# Mutations in a minibinder against an archaeal LexA domain protein

The target was an archaeal LexA repressor DNA-binding domain-containing protein.

Target sequence: MDREDKLKEKAREVIENGDRPSARLLAEKMGWSKADIHRCLNILERRGEIKSYRKEVMKGEKMRMIGLNR

Starting binder sequence: MDELERLIAGLSDPKKRELFREMYKVYKSASESEIKSLDSIEWDLVDMEFNPDLPEDIREVARRLAKAVRKKRKKLKKKKKKR

The predicted pose of the binder on its target:
């Protein structure tokens, strides 16, 4: 299983547990760097396997949120 | 003026220029009590670095500033551990 697939499966686990996956949450659970997370999310989004958007959670704090397409 | 400030000042997008100026100010003045702020700024910068919808000059400034922020955050974490 490649790195992008591992990240997608972790996002699925997060959703199945009733949480909403974000880049920060997934980095924490995977133990990955900020760059690795964004790179893999970009690959998955380019493949059409996820959709992402930015959401302002708090004043001046943004999160990249992830939704699974399949 | 250091190279980061010069790169930021050279950006044509006024909203991004001011955003990076504010982040640069926080980065320069940050103390050990502000490590979480540096981490949050680093997340925003890396997000911009890898955002293909942003122009290349903006992504390059984001990359360079993220690297500087990360280096300072790690340096401040080392100081905190020694106490």
């Amino acid at each position: 299983m490649d790195r992008e697939d591992k990240l997608k499966e972790k996002a699925r686990e997060v959703i199945e547990n009733g949480d909403r996956p974000s880049a920060r949450l997934l980095a924490e659970k995977m133990g990955w760097s900020k760059a690795d997370i964004h790179r893999c999310l970009n690959i998955l989004e380019r493949r059409g396997e996820i959709k992402s958007y930015r959401k302002e959670v708090m004043k001046g704090e943004k999160m990249r949120m992830i939704g699974l397409n399949r | 003026m250091d190279e980061l400030e010069r790169l930021i000042a050279g950006l044509s997008d006024p909203k991004k220029r001011e955003l990076f100026r504010e982040m640069y100010k926080v980065y320069k003045s940050a103390s050990e009590s502000e490590i979480k702020s540096l981490d949050s700024i680093e997340w925003d910068l890396v997000d911009m670095e890898f955002n293909p919808d942003l122009p290349e000059d903006i992504r390059e400034v984001a990359r360079r500033l993220a690297k500087a922020v990360r280096k300072k955050r790690k340096k401040l974490k080392k100081k905190k551990k020694k106490r």

All structures and effects on binding described here were computed, not measured in an experiment.

## Helix 3 and its charged side chains

Under the D44G mutation, interaction with the target was predicted to be favoured. D44, in binder helix 3, had only grazed target R24, G60 and K62, and glycine made no lasting contact. Binder D39, however, gained a salt bridge with target R24, so removing one carboxylate may have freed the arginine to pair with another. This mutant became the template, the best design so far and the basis for further mutations.

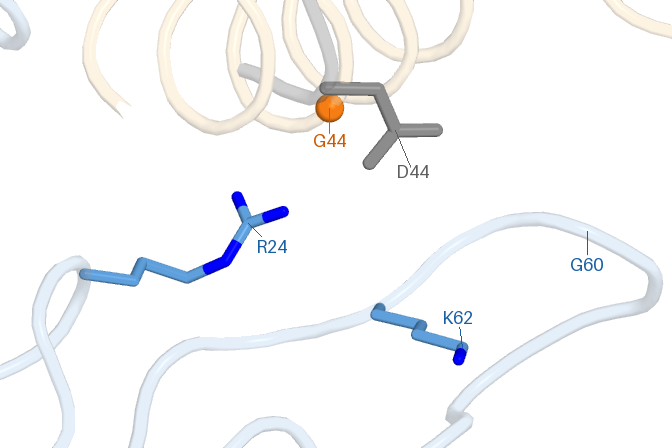
D44G beside target R24, G60 and K62, with the old side chain in gray, the new residue in orange and target residues in blue. Throughout, dashed lines are the polar contacts of just the one model drawn; the text counts only contacts that most of the models share.

Relative to the template, E42K greatly weakened the predicted association. Binder E42 had rested against target K34 and formed a salt bridge with it, whereas the mutant could not be placed reliably on the target. Facing one lysine with another may have been too costly for this template, which was retained.

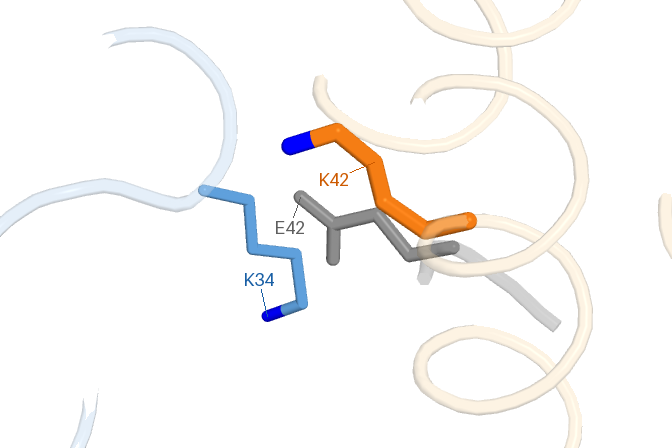
E42K shown with target K34.

The I41F/D47N mutant, modelled in complex with the target, was seemingly a much weaker binder and was discarded. Binder F41 lost the marginal contact of isoleucine with target E61. N47 still lay against target H38 and R54 and hydrogen-bonded to R54 and the K62 backbone, but could not keep the R54 salt bridge. The links from binder D39 to target R24 and from binder S40 to target E61 also disappeared. Lost charge pairing was a plausible cause, although neither mutation was tested alone.

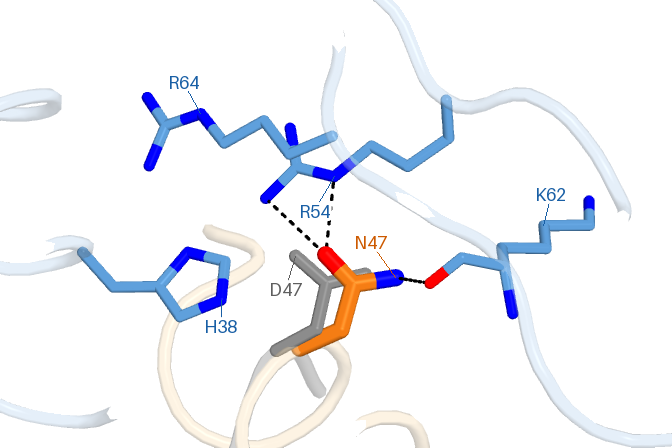
D47N among target H38, R54, K62 and R64.

With S37R and D47G, predicted binding improved. Binder S37 had made no persistent contact, but the longer, positive arginine formed a salt bridge with target E61. G47 gave up packing against target H38 and R54 and exchanged the R54 salt bridge for a hydrogen bond from its own backbone. The new ion pair may have outweighed these losses. Both mutations entered the template.

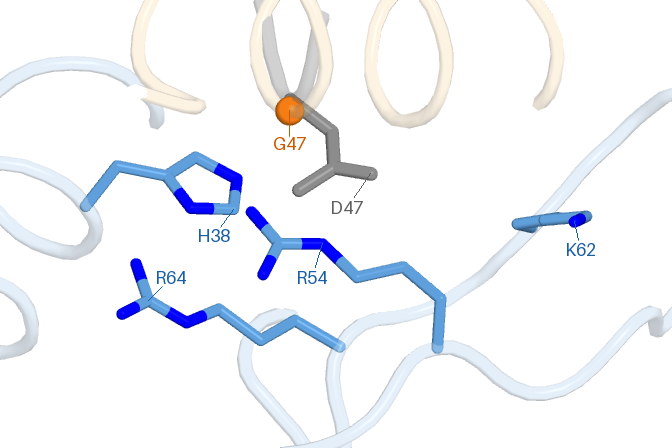
D47G with target H38, R54, K62 and R64.

## Nonpolar contacts and their neighbours along helix 3

F50H gave a binder expected to hold the target far more loosely, and was not kept. Binder F50, at the end of helix 3, had packed against target A35, H38 and R39. Histidine retained only the A35 contact and the backbone hydrogen bond to target N42, suggesting that a polar ring suited this surface poorly. Binder R37 also lost its salt bridge with target E61, and new contacts by binder R37, S40 and W43 apparently did not compensate.

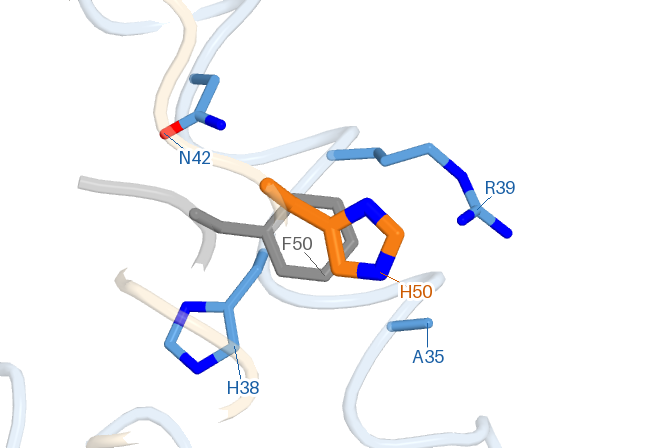
F50H beside target A35, H38, R39 and N42.

Under the D39N/I41F pair, the modelled interaction was disfavoured. Binder D39 had formed salt bridges with both target R24 and K34, while neutral asparagine offered only a hydrogen bond to K34. F41 again found no stable partner, and binder R37 lost its pairing with target E61. The charge at position 39 probably mattered, but its share could not be separated. The template was unchanged.

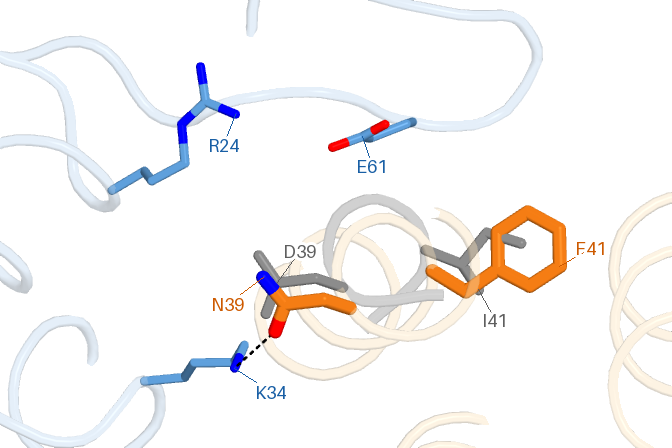
D39N and I41F with target R24, K34 and E61.

Compared with the template, R37T with F50Y sharply weakened the computed association. The short, neutral threonine lost the salt bridge to target E61, and binder S40 lost its hydrogen bond to the same residue. Y50 stayed against target A35 and H38 but hydrogen-bonded to R39 instead of packing against it. Either change could have been responsible, and neither was kept.

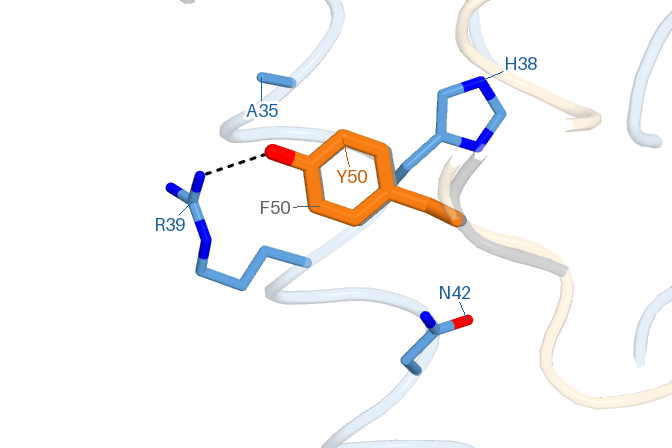
F50Y next to target A35, H38, R39 and N42.

Modelled with the target, the V46Y mutant appeared to be a much weaker binder and was set aside. Binder V46 had nestled against target K34 and H38, whereas tyrosine contacted only K34. The aromatic ring was probably too large for the space that valine filled.

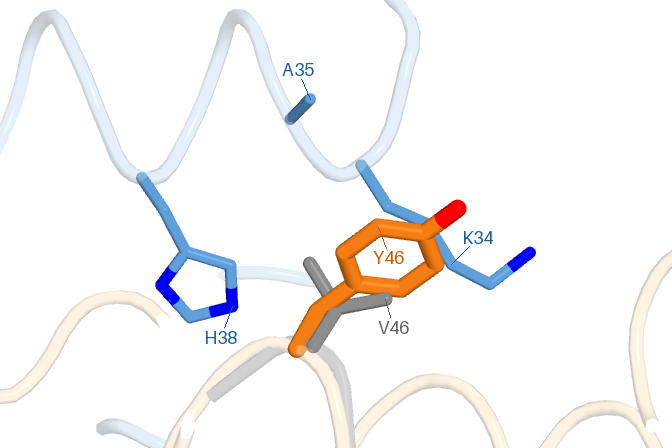
V46Y facing target K34, A35 and H38.

With V46A, predicted binding weakened greatly. Alanine scarcely reached target K34 and H38, and binder D39 lost its salt bridge with target R24. Together with the tyrosine result, this suggested a narrow size requirement, with enough bulk to touch the target but not enough to crowd it. Valine was retained.

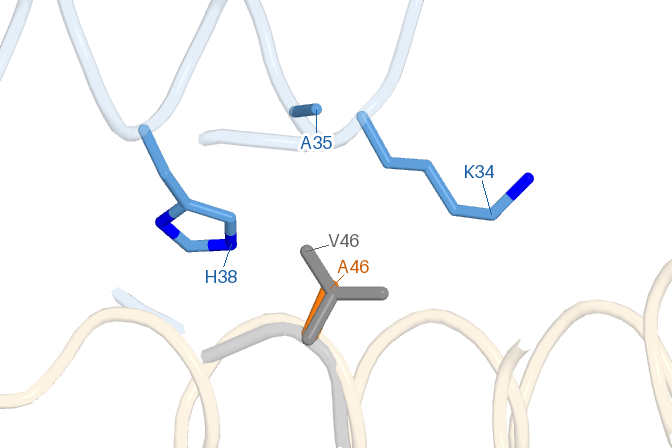
V46A facing target K34, A35 and H38.

## Helix 3 and the following loop

The binder carrying N51S was predicted to hold the target far more loosely. Binder N51, in the loop after helix 3, had lain against target R54, and serine replaced that packing with a hydrogen bond. The larger side chain may have covered the arginine better, although this small change did not fully explain so large an effect. Asparagine stayed.

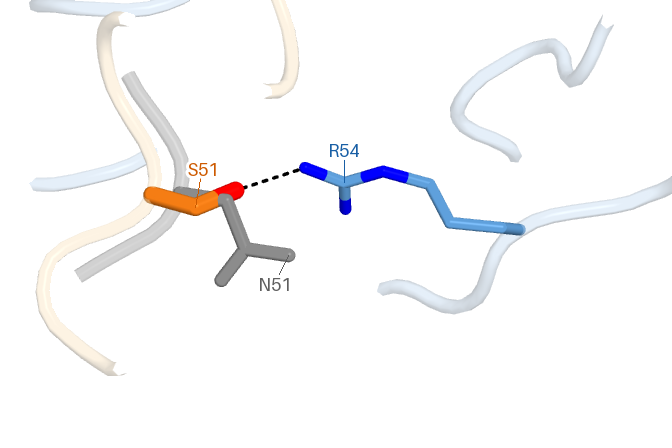
N51S shown with target R54.

Under S40G and G47D together, the computed interaction was favoured, and this mutant became the template. The restored binder D47 packed against target H38 and regained the R54 salt bridge. G40 lost the serine hydrogen bond to target E61, but binder E22 and M23 in helix 2 now met target K59 and G60, respectively. Binder R37 gained contact with target M58, while binder F50 lost contact with target H38. Glycine may have allowed a closer approach, though the contributions were not separated.

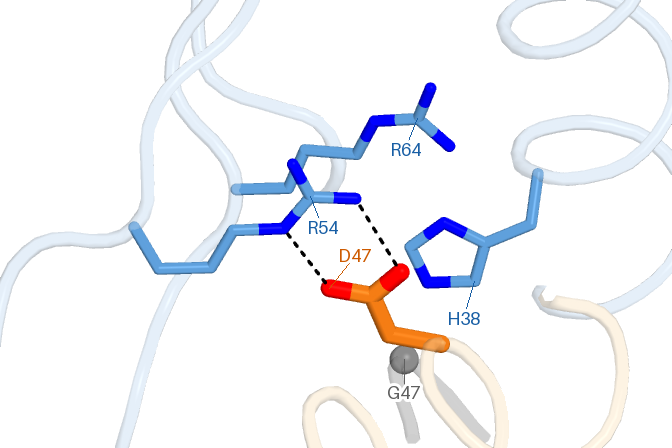
G47D among target H38, R54 and R64.

Relative to this template, E42K did not appreciably alter the predicted association and was not adopted. Binder K42 still lay against target K34, without the salt bridge. Binder L19 gained contact with target K62, binder W43 lost contact with target I37, and binder R73 no longer sat near the like charge of K34. The contrast with the earlier E42K mutant suggested that the rest of the interface had made this salt bridge dispensable.

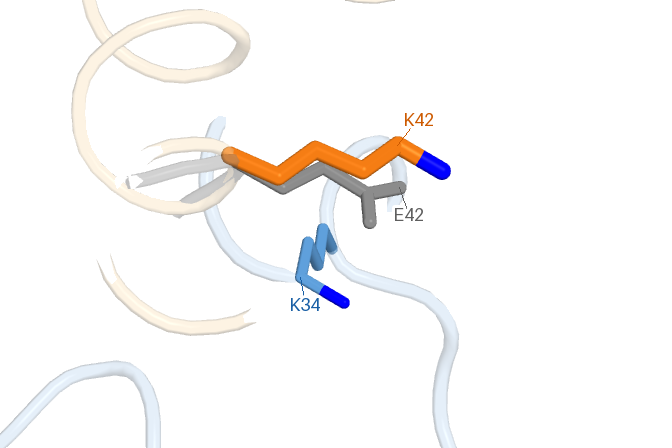
E42K alongside target K34.

In the modelled complex, the F50L mutant was seemingly a stronger binder, and it became the template. Like phenylalanine, leucine packed against target A35 and kept the backbone hydrogen bond to target N42, so the contacts did not explain the gain. A compact, nonpolar side chain may simply have fitted better, in keeping with the poor results of the histidine and tyrosine mutants.

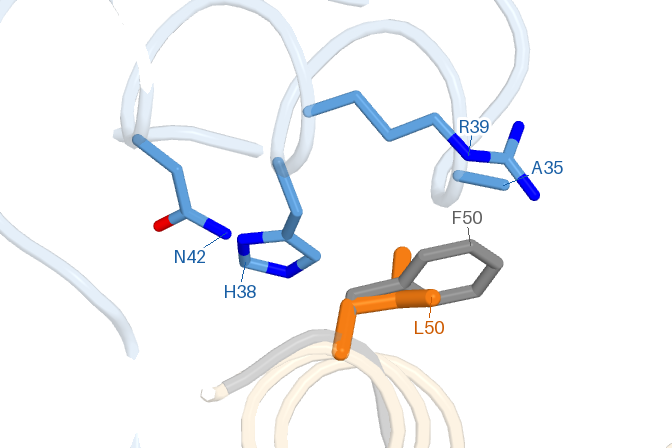
F50L beside target A35, H38, R39 and N42.

## Contacts around target R24, K34 and the K59–G60 loop

With R37K and D39Y, computed binding weakened greatly. Binder R37 had packed against target M58, hydrogen-bonded to the K59 backbone and paired with E61, whereas lysine, despite its equal charge, only brushed M58. Y39 touched target R24 and K34 but could not form salt bridges, and binder I41 lost its packing against target G60 and E61. Polar contacts lost at either site could account for the result, and both mutations were dropped.

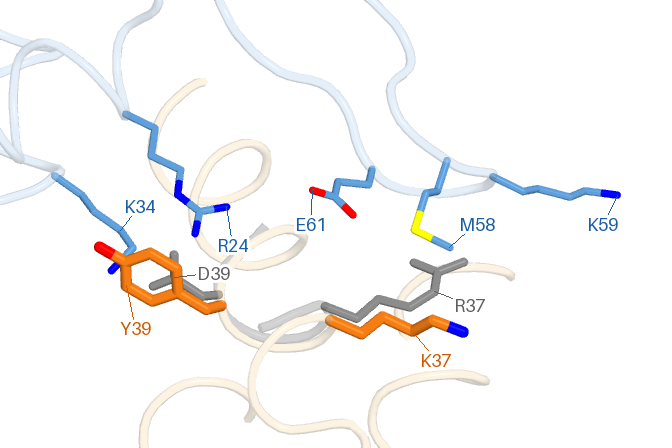
R37K and D39Y with target R24, K34, M58, K59 and E61.

The binder bearing G40D and I41M was expected to grip the target more loosely. D40 gained a salt bridge with target R24, but M41 only skimmed E61, where isoleucine had packed against G60 and E61. Binder M23 shifted from target G60 to E61, and binder E22 and R37 lost their contacts with target K59. The added ion pair apparently did not repay the poorer fit around this loop, and the template stood.

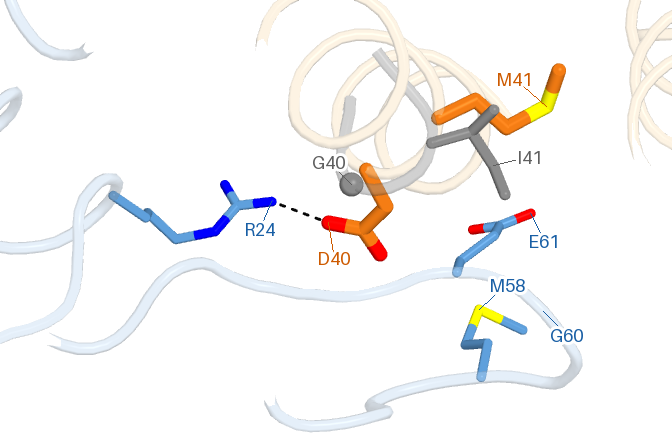
G40D and I41M near target R24, M58, G60 and E61.

Under E42I, interaction with the target was predicted to be strongly disfavoured. Binder E42 had provided packing and a salt bridge to target K34, and no reliable binding mode emerged for the mutant. Since lysine had been tolerated on a similar template, lost charge alone seemed an insufficient reason. A long, flexible, polar side chain may suit this site better than a branched hydrophobic one. Glutamate was kept.

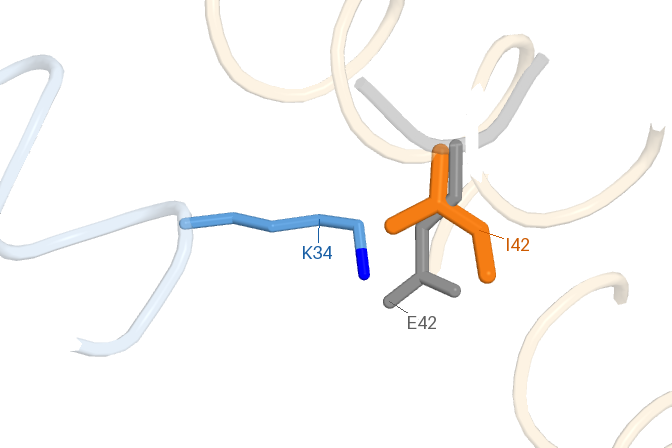
E42I, superimposed on the earlier design's pose, with target K34.

## Helix 3 opposite the target strands, and helix 4

Against the template, D47A greatly weakened the modelled association and was rejected. Alanine still touched target H38 but lost the salt bridges to R54 and R64. Binder R37 also lost its polar contacts with target K59 and E61, and binder I41 its contact with target G60. The carboxylate thus appeared to anchor this template, and the earlier gain with G47 may have owed more to the accompanying S37R.

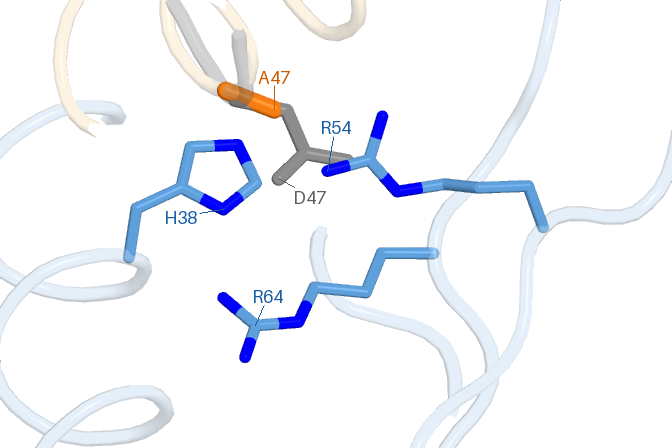
D47A among target H38, R54 and R64.

With K71A, predicted binding held roughly steady. Neither lysine nor alanine at this position in binder helix 4 made a lasting contact with the target, which probably explained the indifference. The mutation was not carried forward.

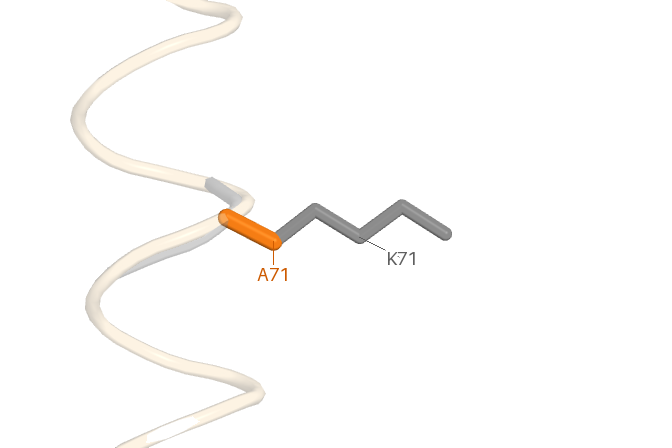
K71A, with no target residue near enough to be drawn.

## The whole interface

The best design was the template produced by F50L. It differed from the start by S37R, S40G, D44G and F50L, had a confidently modelled interface, and was predicted to bind far better.

Final binder sequence: MDELERLIAGLSDPKKRELFREMYKVYKSASESEIKRLDGIEWGLVDMELNPDLPEDIREVARRLAKAVRKKRKKLKKKKKKR

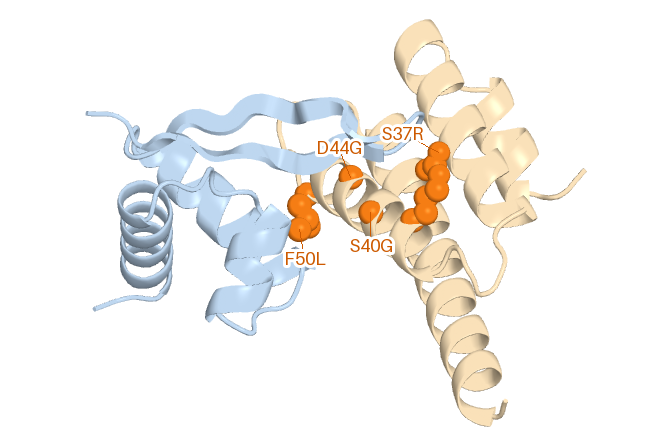
The final complex, with the target in pale blue, the binder in pale orange and side chains that differ from the start as orange spheres.

The predictions favoured a binder helix with a nonpolar centre and complementary charges around it. Binder W43, which was never mutated, lay against target A23, R24, A27, K34, I37, H38 and M63. Beside it, position 46 favoured valine against target K34, A35 and H38, and position 50 favoured leucine against target A35. Around this centre, the preferred designs placed aspartate at binder position 39 for target R24 and K34, aspartate at 47 for target R54 and R64, and arginine at 37 for target M58, K59 and E61. Glutamate was the safest choice at binder position 42. Glycines at 40 and 44 accompanied a fit in which binder I41 and helix 2 residues L19, E22 and M23 met the target's K59–G60 loop.

The predictions argued against a much larger or smaller side chain at binder position 46, a polar ring at 50, isoleucine at 42, alanine at 47 and serine at 51. Mutants that replaced R37, D39 or I41 also fared worse, although each carried a second mutation. A new hydrogen bond or salt bridge was no guarantee of better predicted binding when existing packing was lost with it.